Notebook: single substitutions in a helical minibinder against a sigma-54-dependent transcriptional regulator

The target is a sigma-54-dependent Fis family transcriptional regulator from Gammaproteobacteria, and the sequence shown may be one domain of it: MRQAWCLDFITKPIDLGGLRVVVGQALRVSERRPEAETRLIGDSEAMRAIRATITKLARSQAPVYISGESGTGKELVARNIHDQGPRSGQPFVPVNCGAIPQDLLESEFFGHRKGSFTGAVADQPGLFQAAHGGTLFLDEVAELPIPMQVKLLRAIQERCVHPIGAQQEVPVDVRILSATHKDLAPLATDGRFRQDLYYRINVIELHVPPLRPRREDIPDLVGVCPGGYYLR
The starting binder is an 82-residue minibinder: MLEAIKKFLKEVDKMSNEEVKEAFKEIIDEAAEEHPNLKPTIKQWKKDFESEIERKSDKQIRKLAKRYMETLYDVLEFYLDQ

Here is the predicted structure of the unmutated complex.
């Protein structure tokens, strides 16, 4: 089962948002599992523009950088780009770069051979290998330490990974989608994020606007969470 | 510009390394001029390519140039798909 993030959440206090979300979900013909709702909802100008851009991006294989505040649905946007594209039947692997302990990052991303370090009790494929043929979504990419940024850049450029303790590199074919809530450009300028990596992942930028404008589109409505985002 | 990149990708395996480097530079410079919004990105790619090829074999140079041109094609196709 592919992991899916439901965007159709609306806060409980109102019927109108909840009814629209439920009707939209019920009318949606999907081959995805019922627990996974990937539809972006809302008729605002901003939401229509985002949906149109997602459809265009899905036809491309270019790396996409998704900017926006935490909780704006960046992963759901990335999942929609994947699901509407030619890799839709292939893995979509989301990764929160800030959630992986620093000493495990290399092993999680690139895998390892049994015995390559203390605690390596079995061979393990990495997240790049899990995403092979599909899409790797790097959420909070700014949280990666500089040494990991170097290794990430090499994997993207060379389209292969080197598991820890392995003698040979493993080819990978992965579309890169990335995101952070931080303003990445100043970090690249200040040397806290590598400029070479910045220009390899921020090739096309998609900005997801904050939720506050969506609430103004429905002034008497308090959305029901989880599972719904409304854009103005 | 898309046709120039397609031609490069079709012919790169038959080109000498000097031809690859020259064609890469011509395409990159033209793309930067034609697309001002992408210019900082494209100029950085040119800088990175020129730095990296100093330590790479002929086969590695050809592969790297191909990777950059594939990415350039994808991004230009996106912006031209208006």
């Amino acid at each position: 089962m592919r992991q899916a993030w439901c965007l159709d959440f609306i806060t409980k206090p109102i019927d109108l948002g909840g009814l629209r979300v439920v009707v939209g979900q019920a009318l949606r013909v999907s081959e995805r599992r019922p627990e996974a709702e990937t539809r972006l909802i809302g008729d605002s100008e901003a939401m229509r523009a985002i949906r149109a851009t997602i459809t265009k991006l899905a036809r491309s294989q270019a790396p996409v950088y998704i900017s926006g505040e935490s909780g704006t649905g960046k992963e759901l946007v990335a999942r929609n780009i994947h699901d509407q594209g030619p890799r839709s039947g292939q893995p979509f692997v989301p990764v929160n770069c800030g959630a992986i302990p620093q000493d495990l990052l290399e092993s999680e991303f690139f895998g390892h051979r049994k015995g390559s370090f203390t605690g390596a009790v079995a061979d393990q494929p990495g997240l790049f290998q899990a995403a092979h043929g599909g899409t790797l979504f790097l959420d909070e990419v700014a949280e990666l330490p500089i040494p990991m940024q170097v290794k990430l850049l090499r994997a993207i450029q060379e389209r292969c990974v080197h598991p820890i303790g392995a003698q040979q590199e493993v080819p990978v074919d992965v579309r890169i989608l990335s995101a952070t809530h931080k303003d990445l450009a100043p970090l690249a300028t200040d040397g806290r994020f590598r400029q070479d990596l910045y220009y390899r992942i921020n090739v096309i930028e998609l900005h997801v606007p904050p939720l506050r404008p969506r609430r103004e589109d429905i002034p008497d409505l308090v959305g029901v969470c989880p599972g719904g985002y409304y854009l103005r | 510009m898309l046709e120039a990149i397609k031609k490069f990708l079709k012919e790169v395996d038959k080109m000498s390394n000097e031809e690859v480097k020259e064609a890469f530079k011509e395409i990159i410079d033209e793309a930067a001029e034609e697309h001002p919004n992408l210019k900082p990105t494209i100029k950085q790619w040119k800088k990175d390519f020129e730095s990296e090829i100093e330590r790479k074999s002929d086969k590695q140079i050809r592969k790297l140039a191909k990777r950059y041109m594939e990415t350039l094609y994808d991004v230009l196709e996106f912006y031209l798909d208006q």
The structures described here, and every verdict on binding drawn from them, come from computation; nothing has been tested at the bench.

The first round makes the substitution D81S in the loop at the binder's C-terminal end. D81 forms a salt bridge with target R59, and its backbone hydrogen-bonds to target K56. The change is predicted to leave binding about where it was, so the starting design remains the running best. S81 keeps the backbone hydrogen bond but has no charge to pair with R59, and the backbone hydrogen bond from binder F78 to K56 also disappears. The salt bridge at this edge probably contributes little.

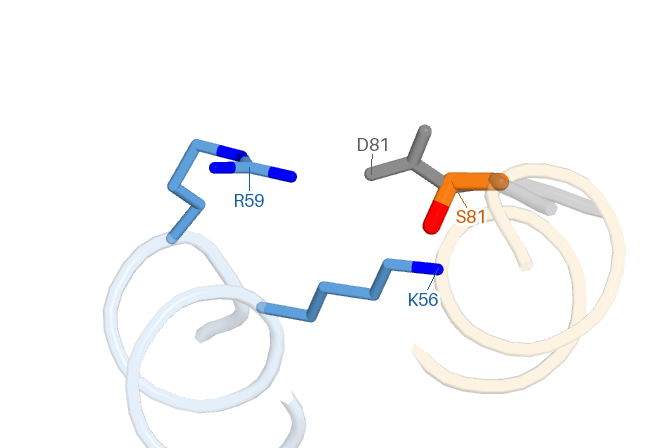
Close-up of D81S with target residues K56 and R59; the old side chain is gray, the new one orange and the target blue. Dashes in these pictures mark polar contacts in a single prediction; the description keeps to bonds found in a majority of the models.

Next comes E70D, in helix 4 of the binder. E70 makes a salt bridge with target R159. With aspartate in its place, the design is predicted to bind more weakly, and E70 stays. D70 keeps the negative charge but has no lasting contact with the target. Binder D48 picks up a salt bridge with target R200, while D74 loses its contacts with target Q61 and A62. Aspartate is one carbon shorter than glutamate, which may be enough to leave R159 out of reach.

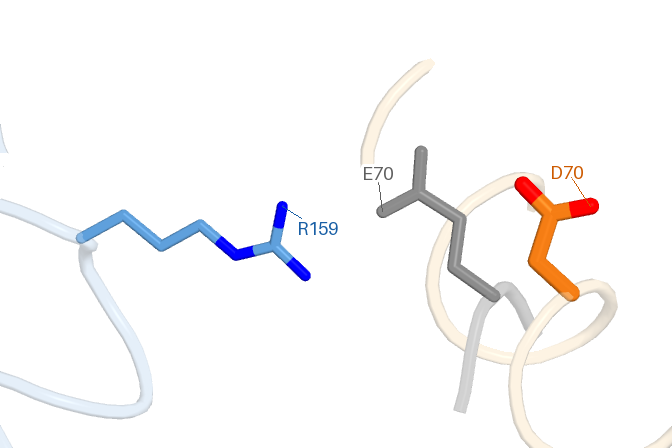
Close-up of E70D with target residue R159.

The third round turns to helix 3 with W45N. W45 hydrogen-bonds through its side chain to the backbone of target Y199 and lies against target V203. The substitution is predicted to weaken binding by a wide margin, so the running best is unchanged. N45 makes only slight contact with target Y199 and R200, the whole binder shifts in the model, and both the T41 contact with Y199 and the E70 salt bridge with R159 are lost. A likely reason is that asparagine, small and polar, cannot replace the broad aromatic surface of tryptophan.

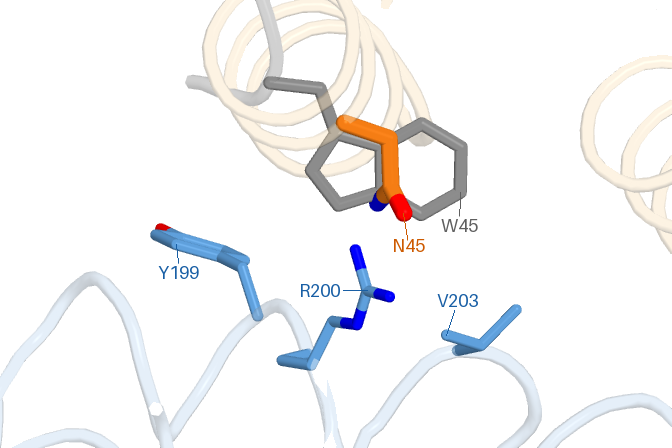
Close-up of W45N with target residues Y199, R200 and V203.

D74N follows, in helix 4. D74 sits against target Q61 and A62, a polar residue and a small nonpolar one. Predicted binding is about the same, and the aspartate is kept. N74 touches the same two target residues. The two side chains are nearly equal in size and differ mainly in charge, so the negative charge seems to matter little here.

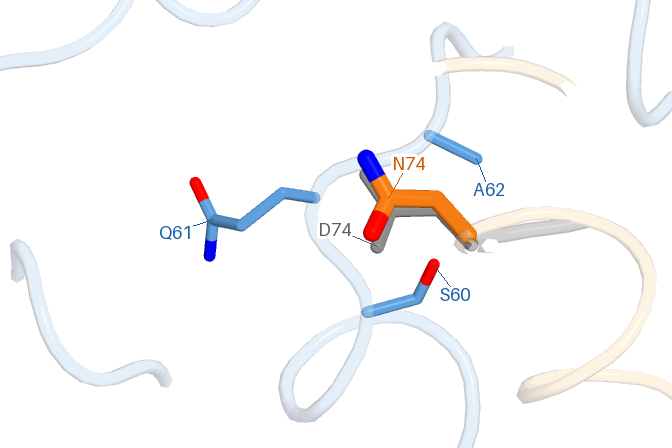
Close-up of D74N with target residues S60, Q61 and A62.

In the next round the substitution is E77A, also in helix 4, at a position with no steady contact with the target. This one is predicted to improve binding, and A77 is carried forward into a new running best. The alanine does not touch the target either. The one recorded difference is that binder D81 now also rests against target K56, alongside its salt bridge with R59. That is a small change, and the contacts do not really explain the gain.

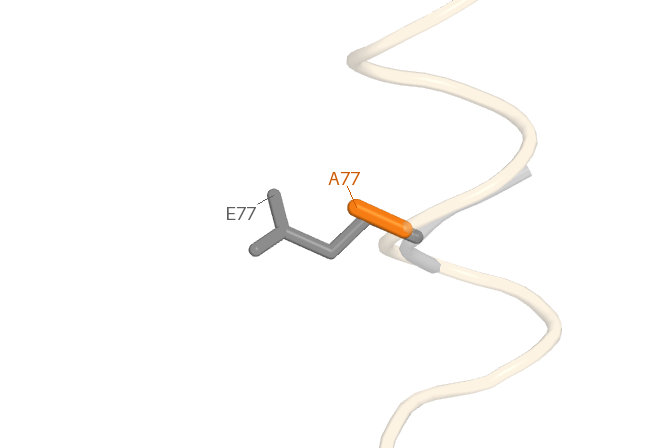
Close-up of E77A, where no target residue is close enough to be drawn.

Position 70 comes up again, this time as E70K, made on the background that carries A77. The glutamate still pairs with target R159. Lysine there is predicted to impair binding severely, and E70 is retained. K70 has no steady contact with the target, and the surroundings loosen: Y68 loses a hydrogen bond to target Q157, and T71 loses its contact with target V203. Lysine puts a positive charge where the partner is a positive arginine, so repulsion is the probable cause. The aspartate tried earlier, which kept the right charge, had a milder predicted cost.

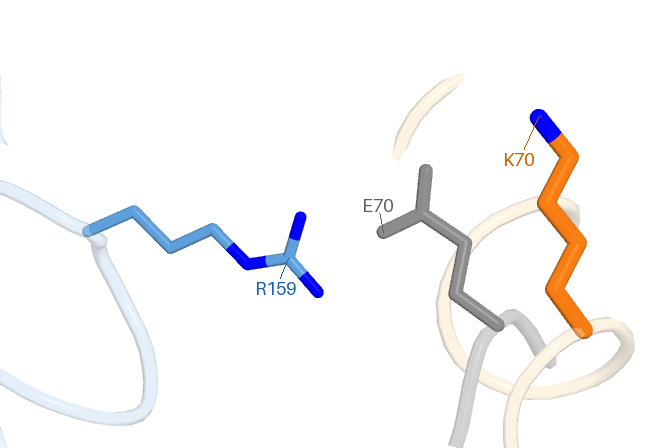
Close-up of E70K with target residue R159.

F78M is tried next, near the end of helix 4. F78 covers target K56, L57 and I204, and its backbone hydrogen-bonds to K56. The design with methionine is predicted to bind far more weakly, so F78 stays. M78 still reaches all three target residues, but the backbone hydrogen bond is gone, as are the E70 salt bridge with R159 and the T71 contact with V203. Methionine is nonpolar too, but it is flexible and has no ring, so this pocket edge may depend on a rigid aromatic group.

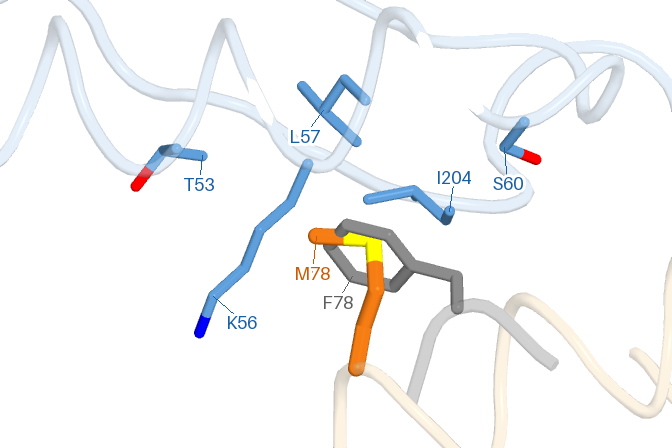
Close-up of F78M with target residues T53, K56, L57, S60 and I204.

The following round places a charge at the start of helix 4 with L64E. L64 makes only light contact with target Q157. The substitution is predicted to weaken binding, and the leucine is kept. E64 ends up close to target E158, which carries the same negative charge. The binder's own K56 gains a salt bridge with that E158, yet T71 loses target V203 and V75 loses target I204. Repulsion between the two glutamates is a reasonable explanation.

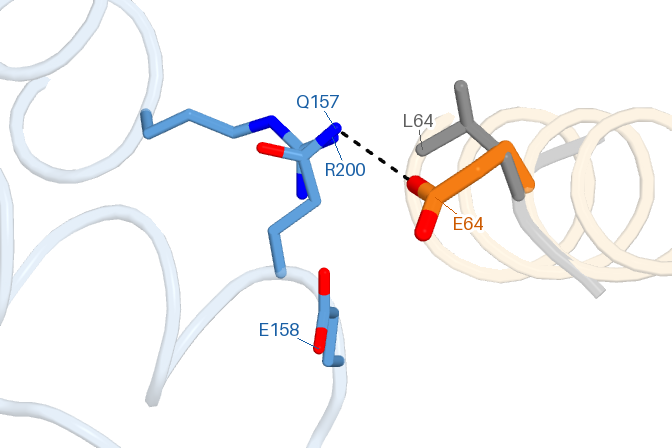
Close-up of L64E with target residues Q157, E158 and R200.

D48Y brings an aromatic residue to helix 3. D48 only grazes target D196, another acid. With tyrosine the design is predicted to bind more tightly, and Y48 joins A77 in the running best. Y48 lies against target L153 and D196, and L64 now makes a firmer contact with target Q157, although Y68 loses its contact with target R200. The substitution removes one of two neighboring negative charges and adds a ring that can cover L153; either or both may account for the gain.

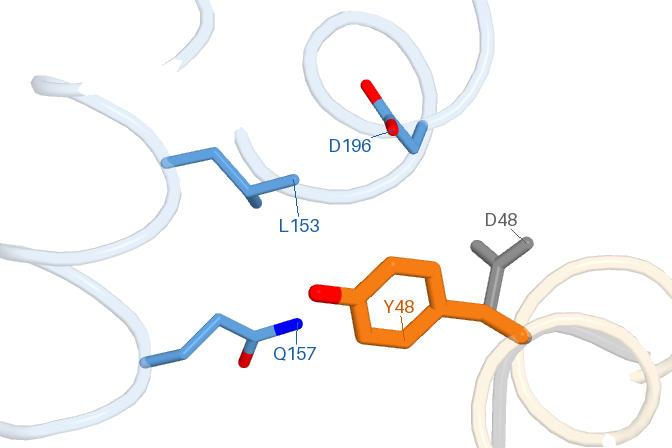
Close-up of D48Y with target residues L153, Q157 and D196.

One helical turn before that tyrosine, Q44M is tested. Q44 rests against target Y199. Methionine is predicted to impair binding, and Q44 remains. Curiously, M44 touches more of the target than glutamine did, reaching Q195 and D196 as well as Y199. Two of those three neighbors are polar or charged, so a nonpolar side chain may be poorly matched to them, but the contacts alone would not have foretold this result.

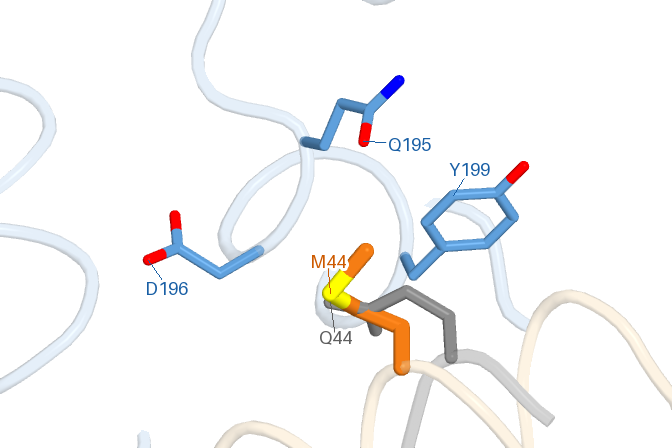
Close-up of Q44M with target residues Q195, D196 and Y199.

The next substitution is T71D, in the middle of helix 4. T71 hydrogen-bonds to target R200 and also lies against R200 and V203. Aspartate is predicted to weaken binding greatly, and T71 is kept. The new side chain does form salt bridges with both target R159 and R200, but the contact with V203 is gone. Elsewhere, binder K63 loses its contacts with target E158, and Y48 moves from D196 toward R154 and Q157. A charged group is a poor neighbor for V203, which may be part of the cost; the size of the drop remains only partly explained.

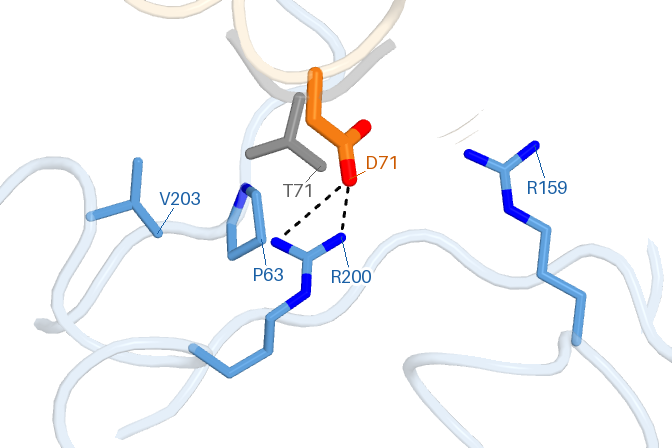
Close-up of T71D with target residues P63, R159, R200 and V203.

K63R swaps one positive residue for another at the start of helix 4. K63 hydrogen-bonds through its side chain to the backbone of target E158 and lies along that residue. The predicted strength is essentially unchanged, and the lysine stays. R63 only brushes E158, without the hydrogen bond, and binder D81 loses its contact with target K56. The positive charge is preserved, and the lost contacts appear to be worth little by themselves.

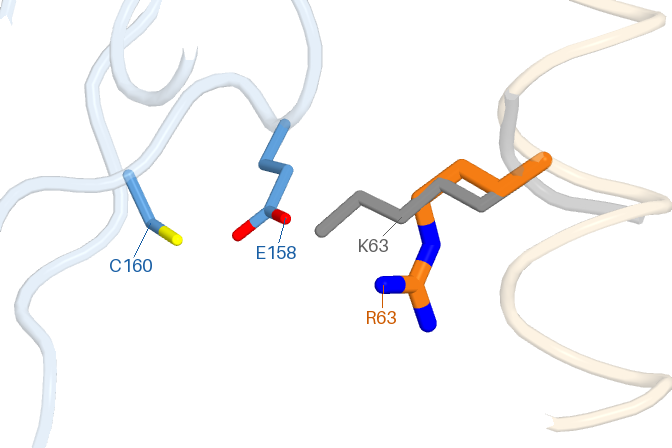
Close-up of K63R with target residues E158 and C160.

In helix 3, E52M changes a residue that has no steady contact with the target. No real difference in binding is predicted, so E52 is left in place. M52 does not contact the target either, which fits a position facing away from the interface.

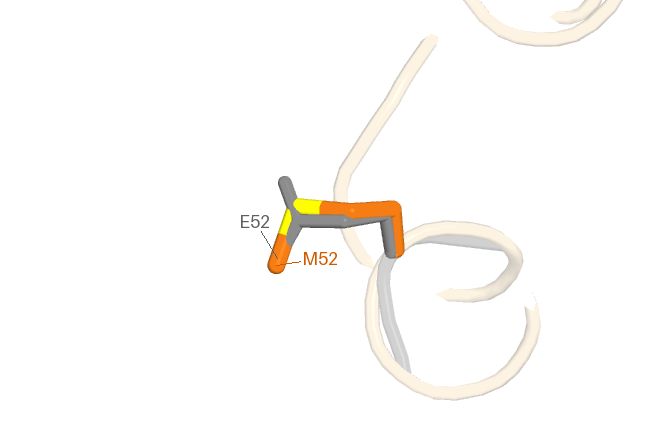
Close-up of E52M, where no target residue is close enough to be drawn.

L64 is revisited with L64F. On the present background, the leucine sits against target Q157. Phenylalanine is predicted to bind less well, and L64 holds its place. F64 still touches Q157 and adds a backbone hydrogen bond to it, and Y68 regains target R200. Against that, K63 no longer lies along E158, V75 loses I204, and D81 loses K56. The larger ring may be too bulky here, disturbing contacts along the helix.

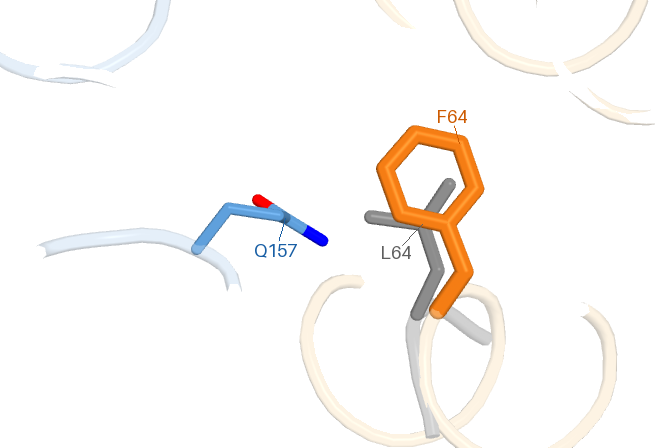
Close-up of L64F with target residue Q157.

The last round is Q60Y, near the start of helix 4, where Q60 has no steady contact with the target. The result is predicted to be on a par with the running best, and Q60 is kept. Y60 does gain a contact with target E158, while D81 again loses its contact with K56. An aromatic ring beside a charged glutamate seems to offer little here, in contrast to Y48, which has L153 to cover.

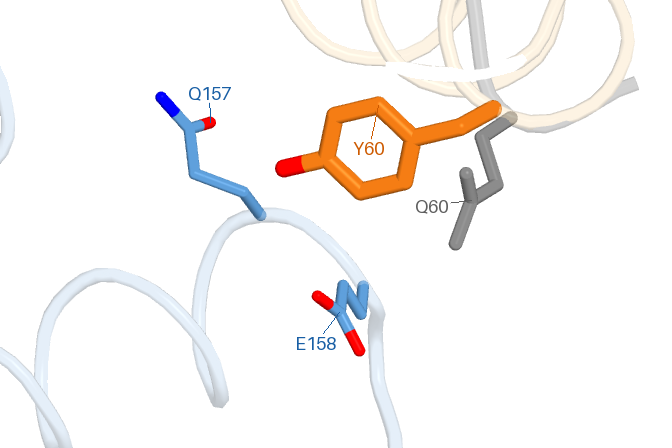
Close-up of Q60Y with target residues Q157 and E158.

The overall best is therefore the starting design with E77A/D48Y, predicted to bind more tightly than the start: MLEAIKKFLKEVDKMSNEEVKEAFKEIIDEAAEEHPNLKPTIKQWKKYFESEIERKSDKQIRKLAKRYMETLYDVLAFYLDQ

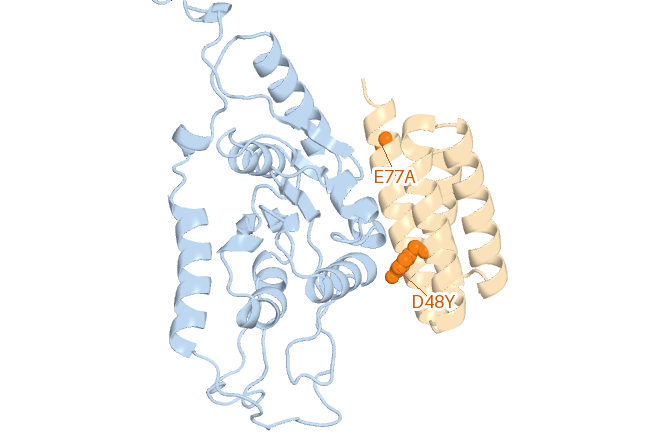
The whole final complex, with the target pale blue, the binder pale orange and the side chains that differ from the start shown as orange spheres.

Taken together, the predictions favor a binder that presents two helices to this target. On helix 3, position 45 calls for a large aromatic residue, tryptophan, against Y199 and V203. Position 48 favors tyrosine over aspartate, beside L153 and D196, and position 44 favors polar glutamine over methionine.

On helix 4, position 70 needs a negative side chain long enough to pair with R159: aspartate loses the contact, and lysine fares much worse. Position 78 favors phenylalanine over K56, L57 and I204. Position 71 favors small threonine between R200 and V203, and even two new salt bridges do not rescue aspartate there. Position 64 favors leucine; both an acid and a larger ring are predicted to cost binding.

Positions 52, 60, 63, 74 and 81 tolerate the single changes tried, so they are less likely to carry the interface. Alanine at 77 helps in the model for reasons the contacts do not show. T41, R67, Y68 and V75 also touch the target but were never varied, so their importance remains open. The main things to avoid are positive charge facing R159, negative charge near E158, and the loss of aromatic bulk at 45 or 78. A higher number of contacts is not a reliable guide by itself, as Q44M and T71D both show.